# Reading a nanobody interface on a YdhG-like domain

The target is a bacterial YdhG-like domain-containing protein.

Target sequence: MALSALDDKSKVPDVKELKRVLGRSHEHWESLITFLKSEYEPLDQMWNFGGKNWGWSLRLKQKKRTVLYMTPCEGNILVGFVLGEKAVKAAHESALPKSVLTVIDKAKKYAEGRGVRIEVGNKKDCEVVKKLAAIKMNN

Starting nanobody, numbered straight along the chain: EVQLVESGGGLVQPGGSLRLSCVGSGRSISDYIMGWYRQAPGQEPEFLARILTDGSTNYADSVKGRFTISRDLAKSTVYLQMDYLKPEDTAVYYCNASSFIWEEDAWGQGTQVTVSS

Modelled complex:
Amino acid sequence: MALSALDDKSKVPDVKELKRVLGRSHEHWESLITFLKSEYEPLDQMWNFGGKNWGWSLRLKQKKRTVLYMTPCEGNILVGFVLGEKAVKAAHESALPKSVLTVIDKAKKYAEGRGVRIEVGNKKDCEVVKKLAAIKMNN
Amino acid sequence: EVQLVESGGGLVQPGGSLRLSCVGSGRSISDYIMGWYRQAPGQEPEFLARILTDGSTNYADSVKGRFTISRDLAKSTVYLQMDYLKPEDTAVYYCNASSFIWEEDAWGQGTQVTVSS
Repeated sequence: MALSALDDKSKVPDVKELKRVLGRSHEHWESLITFLKSEYEPLDQMWNFGGKNWGWSLRLKQKKRTVLYMTPCEGNILVGFVLGEKAVKAAHESALPKSVLTVIDKAKKYAEGRGVRIEVGNKKDCEVVKKLAAIKMNN
Repeated sequence: EVQLVESGGGLVQPGGSLRLSCVGSGRSISDYIMGWYRQAPGQEPEFLARILTDGSTNYADSVKGRFTISRDLAKSTVYLQMDYLKPEDTAVYYCNASSFIWEEDAWGQGTQVTVSS
């Protein structure tokens, strides 16, 4: 069972399929895309297929720098960040919810930083994602 | 999963140079932190170099200034240029692909580098 609800390697995701799998959460997906396109010009959007365990995820880059990843799940969005040490410090100095800071503190450490995943099911979650994007991109 | 195949190892004199190649298939290597490690018999694996998804690089102090990691995304290939090789560089060299988004840690089968007079 793939993490992404879009798991057909032969079919690159489109708007129709996104709306189908996301349901009510599609408005949050579009809200995030609109925000990110405006804030991080020029923004490249690239769908990548991660095999049978992961399915399709969208990688969002400003030039060469990855801002975040968006994975369409059934009725939900999973947003991924890789946060460097400077960004992690900045996150603790920000007004992020304590639950989010706990996720950051427990995240696996990679060479370039910590891998953080945030579920997005409402507007409050979208605001967390927007704050984390700013923290990552300013650090 | 990404599959990795190393090549370019061999026998070289002290002071010599080699270029290792690592070809990735199955997925785009652009989503991976690509790295080089080495292991001599009876020792722990040693980190040498990595290239991050944004193209920036890190090196272990033991090889800084002598080794250079690079990649060619169009060829799905990562390179390790090794200069001023020393007998203590003798080891099996491994390519690694690590991905946060795919929670994947893939390794090649390794290529032998021997530095000997």

Every structure and outcome below is computed, resting on a model's own judgement of the interface, and none has been measured.

## CDR3 and the start of CDR1

Can I101V be regarded as beneficial for engagement of the target? Position 101 lies in CDR3, the nanobody's third binding loop. The replacement trims one greasy side chain to a slightly smaller one. What I101 touches cannot be read here, because the model gives no trustworthy placement of the starting design on the target.

No, it is predicted to be inconsequential, and I101 stays. V101 leaves the placement just as uncertain, so there are no contacts to explain the result. The two side chains are similar in size and character, which may be why so little changes.

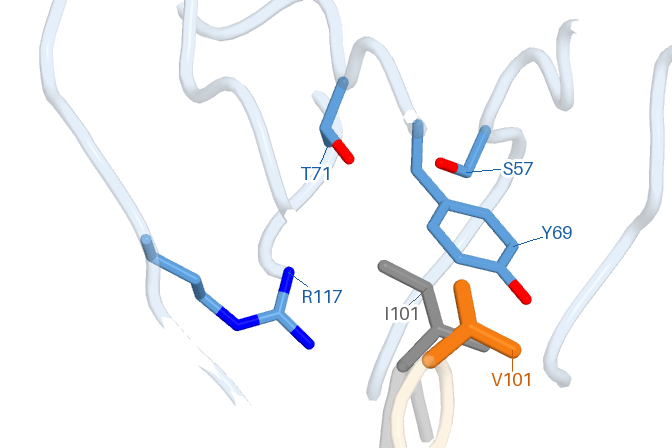
Close-up of I101V, with the old side chain in gray, the new one in orange and the target's S57, Y69, T71 and R117 in blue. Here and below, any dashes link polar atoms that lie close in one sampled model; only those that persist from model to model count as bonds in the text.

How does the R27N variant stack up against the best design so far on binding? R27 sits in CDR1, the first binding loop. The replacement exchanges a long, positively charged side chain for a short, neutral, polar one. The contacts of R27 are as unreadable as those of I101.

Ahead of it, by prediction, so N27 is carried forward. The N27 side chain now hydrogen-bonds to the backbone of the target's G50 and rests against that glycine. A compact polar group probably suits this spot, though without a view of R27 in place the comparison is one-sided.

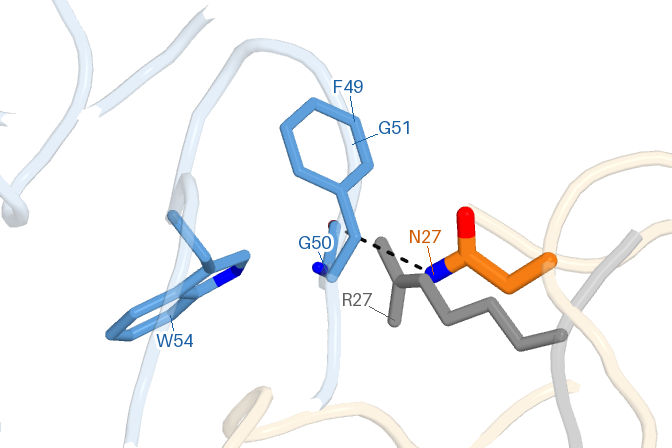
Close-up of R27N beside the target's F49, G50, G51 and W54.

## Along CDR3

Which direction does binding move with W102Q? In the best design so far, W102 of CDR3 covers the target's N48, F49, G50, W54 and S57, and its backbone hydrogen-bonds to W54. The replacement puts a smaller, polar, non-aromatic side chain there.

Downward, the model predicts, and W102 is kept. With Q102 no dependable placement remains, so its contacts are unknown. The likely loss is the broad aromatic surface that W102 lays over this patch.

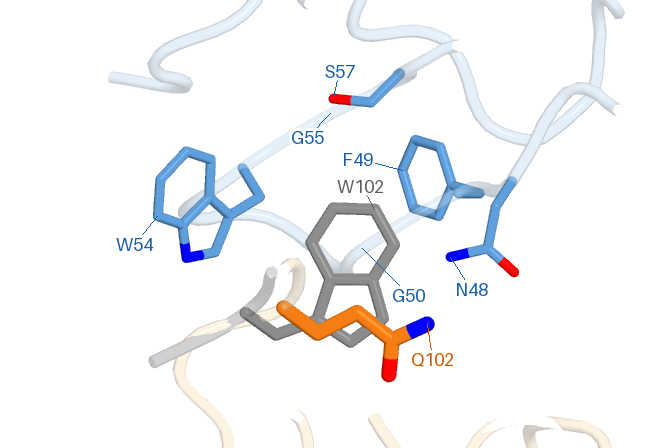
Close-up of W102Q beside the target's N48, F49, G50, W54, G55 and S57.

Can I101L be regarded as beneficial for engagement of the target? Now that contacts can be read, I101 is seen against the target's S57 and Y69, with its backbone hydrogen-bonded to R117. The replacement has the same number of carbons, branched differently.

No, the prediction is that it makes no real difference, and I101 stays. L101 keeps the contact with Y69 and the backbone bond to R117 but leaves S57. Since binding is expected to hold level, the touch on S57 probably counts for little.

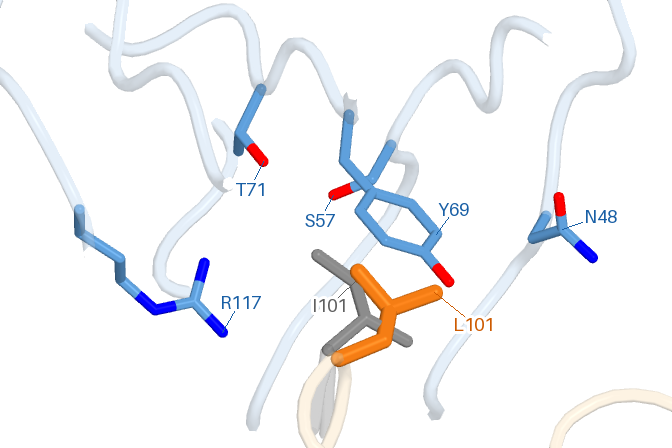
Close-up of I101L beside the target's N48, S57, Y69, T71 and R117.

How does the E103T variant stack up against the best design so far on binding? E103, also in CDR3, forms a salt bridge with the target's R117 and lies against W54. The replacement is shorter and carries no charge.

Far behind it, according to the model, so E103 is retained. The placement is lost with T103, and no new contacts can be described. Threonine cannot form a salt bridge with R117, and that missing charge pairing is the plainest candidate for the large drop.

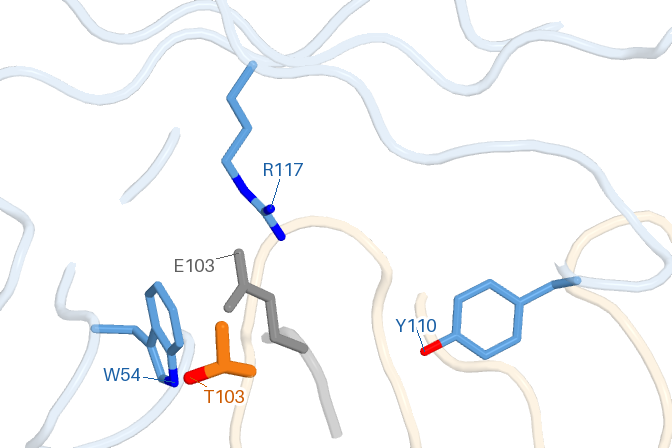
Close-up of E103T beside the target's W54, Y110 and R117.

Which direction does binding move with S98I? S98 stands at the near end of CDR3, where it only grazes the target's Y110. The replacement is bulkier and entirely greasy.

Downward, by prediction, and S98 remains. I98 leaves the complex without a reliable placement. Because S98 was doing so little, lost contact is a weak explanation; the added greasy bulk may simply be unwelcome here.

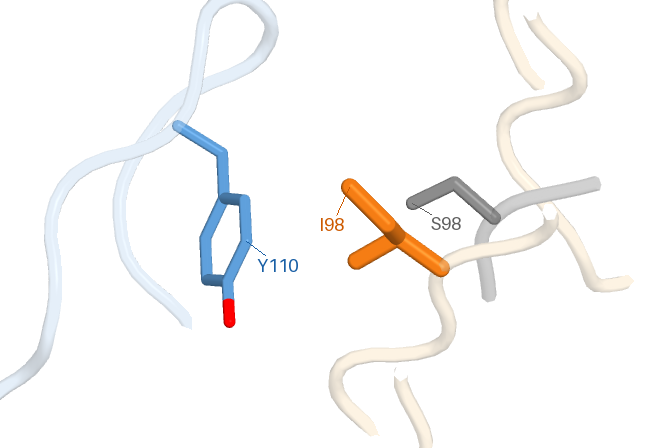
Close-up of S98I beside the target's Y110.

Can F100L be regarded as beneficial for engagement of the target? F100 has the widest reach in CDR3. It nestles among the target's Y69, G80, F81, V82, Y110, G115, V116 and R117, and its backbone hydrogen-bonds to R117. The replacement is still greasy but has no ring.

No, it is predicted to be detrimental, and F100 holds its place. L100 gives no placement firm enough to read. A smaller side chain without an aromatic ring probably fills this largely nonpolar site less well.

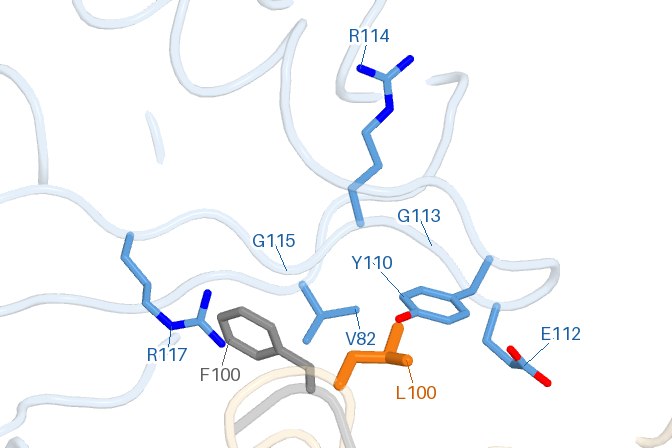
Close-up of F100L beside the target's V82, Y110, E112, G113, R114, G115 and R117.

## From CDR1 to CDR2 by way of F100 and W102

How does the D31L variant stack up against the best design so far on binding? D31, in CDR1, makes only light contact with the target's N48 and F49. The replacement trades a negative charge for a greasy side chain.

Behind it, in the model's estimate, so D31 stays. L31 actually sits more firmly against N48, yet that does not help. A greasy group is a poor partner for a polar asparagine, and the lost charge may matter too, though the contacts alone do not settle it.

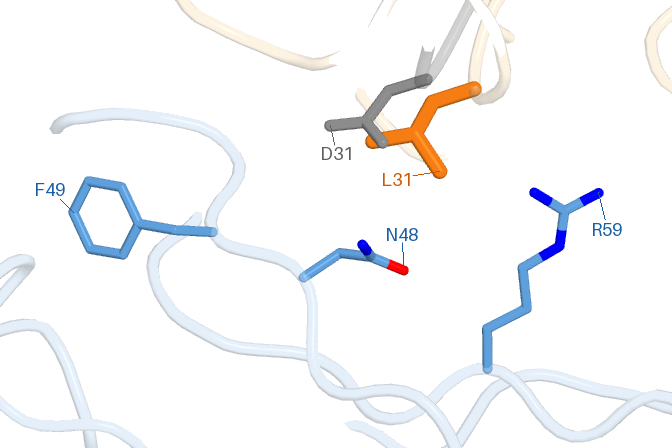
Close-up of D31L beside the target's N48, F49 and R59.

Which direction does binding move with F100Y? The old residue is again F100, set among the same target residues from Y69 to R117. This time the replacement keeps the aromatic ring and adds a polar hydroxyl.

Downward, and the predicted fall is large, so F100 remains. Y100 leaves no dependable placement. The ring alone is evidently not enough for the model; the extra polar group is probably a burden among mostly nonpolar neighbors.

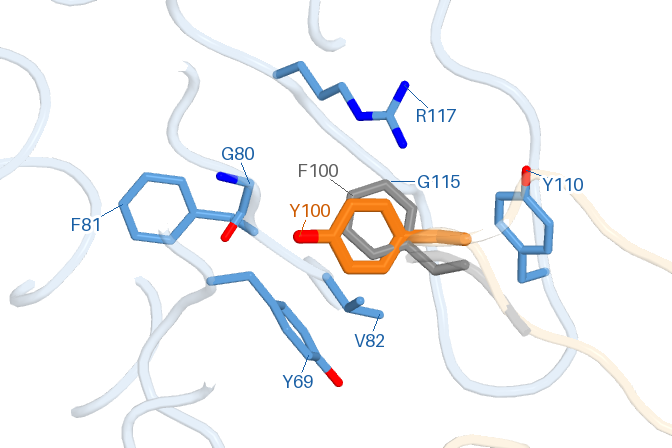
Close-up of F100Y beside the target's Y69, G80, F81, V82, Y110, G115 and R117.

Can T53N be regarded as beneficial for engagement of the target? T53 belongs to CDR2, the second binding loop, and hydrogen-bonds to the target's R59. The replacement is also polar and uncharged, but slightly larger.

No, it is predicted to be detrimental, and T53 is kept. N53 brings no trustworthy placement, so the fate of the bond to R59 is unknown. Asparagine can hydrogen-bond as well, so the contacts do not explain why threonine is preferred.

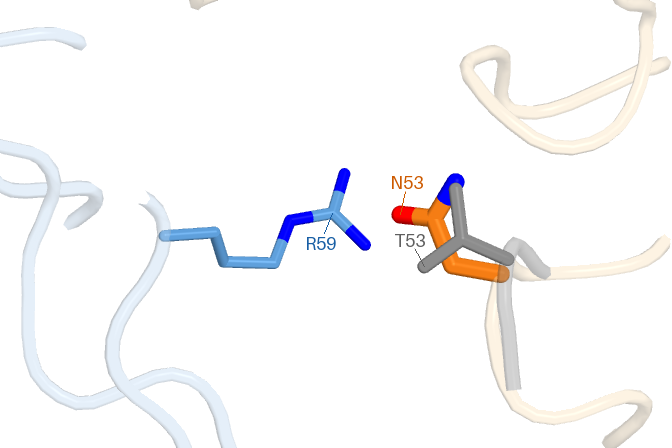
Close-up of T53N beside the target's R59.

How does the F100M variant stack up against the best design so far on binding? F100 still occupies its largely nonpolar site on the target. The replacement is a flexible, greasy chain of fair length, with no ring.

Behind it, the model expects, and F100 stays once more. M100, too, yields no readable contacts. Taken with L100 and Y100, the result suggests that this site favors a side chain both aromatic and free of added polarity.

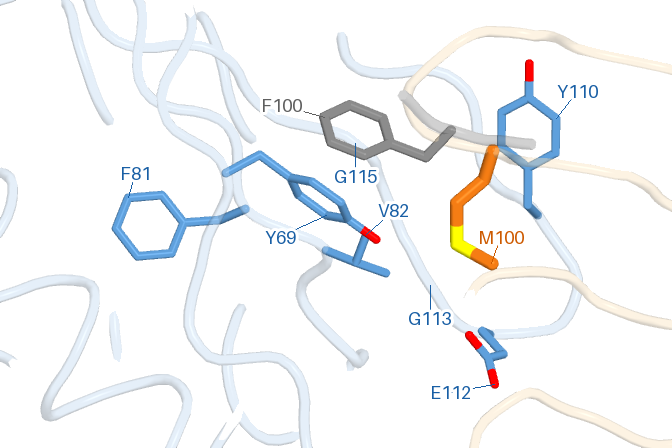
Close-up of F100M beside the target's Y69, F81, V82, Y110, E112, G113 and G115.

Which direction does binding move with W102F? W102 spreads over the target's N48, F49, G50, W54 and S57, with its backbone bonded to W54. The replacement remains aromatic but is smaller.

Downward again, with a large predicted loss, so W102 is retained. F102 has no reliable placement. As phenylalanine keeps an aromatic ring, the likelier shortfall is size: both F102 and Q102 are smaller than tryptophan.

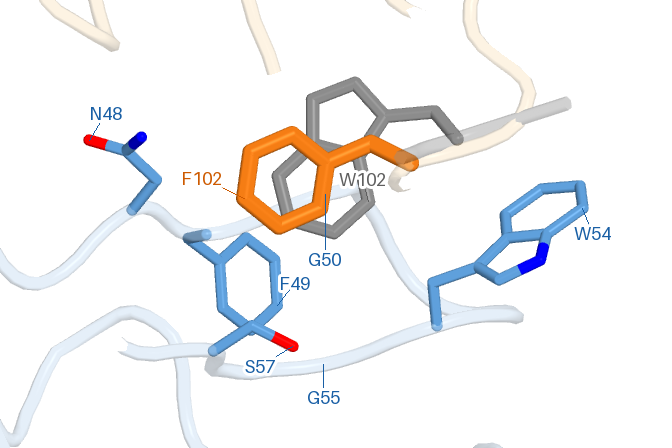
Close-up of W102F beside the target's N48, F49, G50, W54, G55 and S57.

## CDR1 and CDR2 facing A111 and E112

Can I33S be regarded as beneficial for engagement of the target? I33, in CDR1, lies against the target's A111 and E112. The replacement is small and polar where the old side chain was large and greasy.

Yes, and the predicted benefit is large, so S33 joins N27 in the best design so far. S33 hydrogen-bonds to E112, a charged residue that a greasy isoleucine could only press against. Other contacts shift as well: D31 forms a salt bridge with R59, the backbone of S30 hydrogen-bonds to R59, and L52 meets E112, while I101 leaves S57. How much each shift contributes cannot be separated.

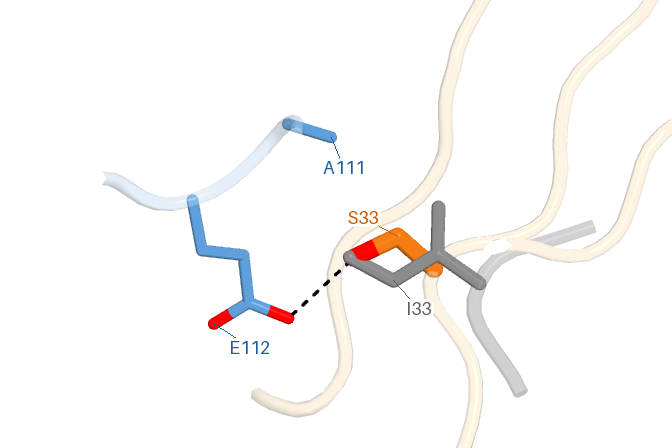
Close-up of I33S beside the target's A111 and E112.

How does the R50F variant stack up against the best design so far on binding? R50, in CDR2, lies against the target's A111. The replacement removes a positive charge and puts an aromatic ring in its place.

Behind it, by prediction, and R50 remains. F50 only skims A111. Elsewhere, S33 loses its hydrogen bond to E112, and the binder's D54 comes close to E112, where two negative charges should repel; I101 regains S57. The weaker contacts around E112 plausibly outweigh that small return.

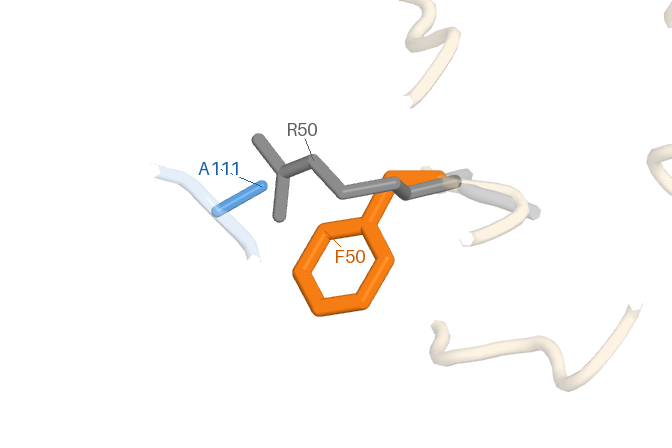
Close-up of R50F beside the target's A111.

## The near end of CDR3

Which direction does binding move with S98D? S98 now lightly touches the target's A111 as well as Y110. The replacement is somewhat larger and negatively charged.

Upward, the model predicts, and D98 is carried forward. Its side chain hydrogen-bonds to the backbone of A111 and settles against both Y110 and A111. S33 trades its hydrogen bond to E112 for simple packing, yet the balance is still favorable. A polar side chain with more reach than serine probably makes better use of this spot.

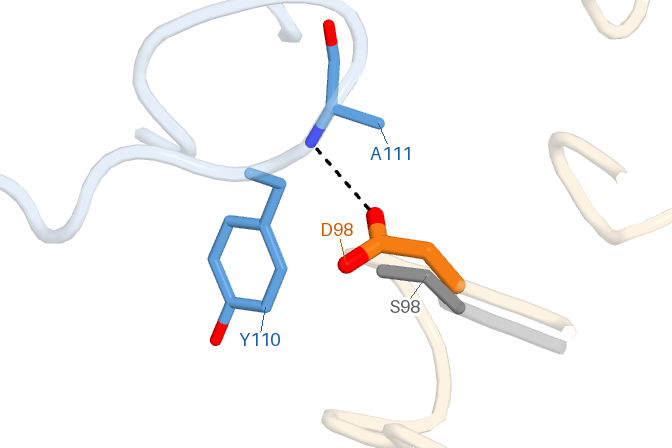
Close-up of S98D beside the target's Y110 and A111.

The overall best is therefore this last design, which carries R27N, I33S and S98D. It is predicted to bind far better than the starting nanobody, and the model is confident of its interface.

Final sequence: EVQLVESGGGLVQPGGSLRLSCVGSGNSISDYSMGWYRQAPGQEPEFLARILTDGSTNYADSVKGRFTISRDLAKSTVYLQMDYLKPEDTAVYYCNADSFIWEEDAWGQGTQVTVSS

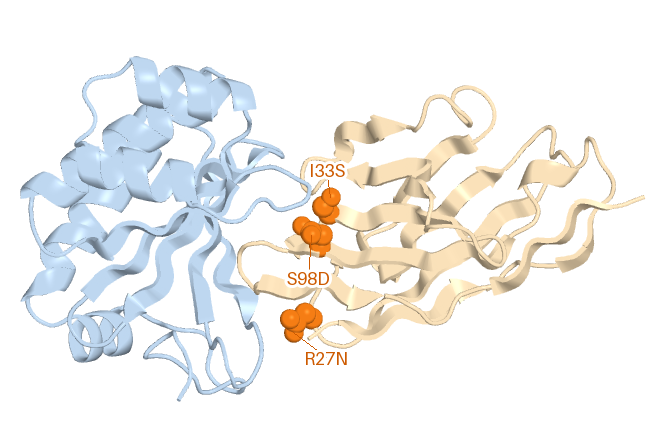
The whole final complex, with the target in pale blue, the binder in pale orange and the side chains that differ from the start as orange spheres.

## What this target wants from a binder

The predictions favor a CDR3 that carries much of the interface. Position 100 wants phenylalanine for the site around Y69, V82, Y110 and G115; leucine, methionine and tyrosine all fare worse. Position 102 wants the full size of tryptophan over N48, F49, G50, W54 and S57. Position 103 favors a negative charge to meet R117. Position 101 is tolerant among similar greasy side chains, although the valine result comes from the unplaced starting design.

Near Y110 and A111, position 98 favors a polar side chain, with aspartate ahead of serine and isoleucine behind. Position 33, next to E112, favors small and polar over large and greasy.

Around the edge, asparagine at 27 suits G50, and aspartate at 31 is preferred to leucine near N48 and R59. At position 50, arginine is favored over phenylalanine, and at 53 threonine over asparagine, the latter for reasons the contacts leave open.

What to avoid, then, is greasy bulk at 33 and 98, added polarity at 100, a smaller side chain at 102 and the loss of charge at 103. Most of these lessons rest on one or two replacements each, and all of them remain predictions.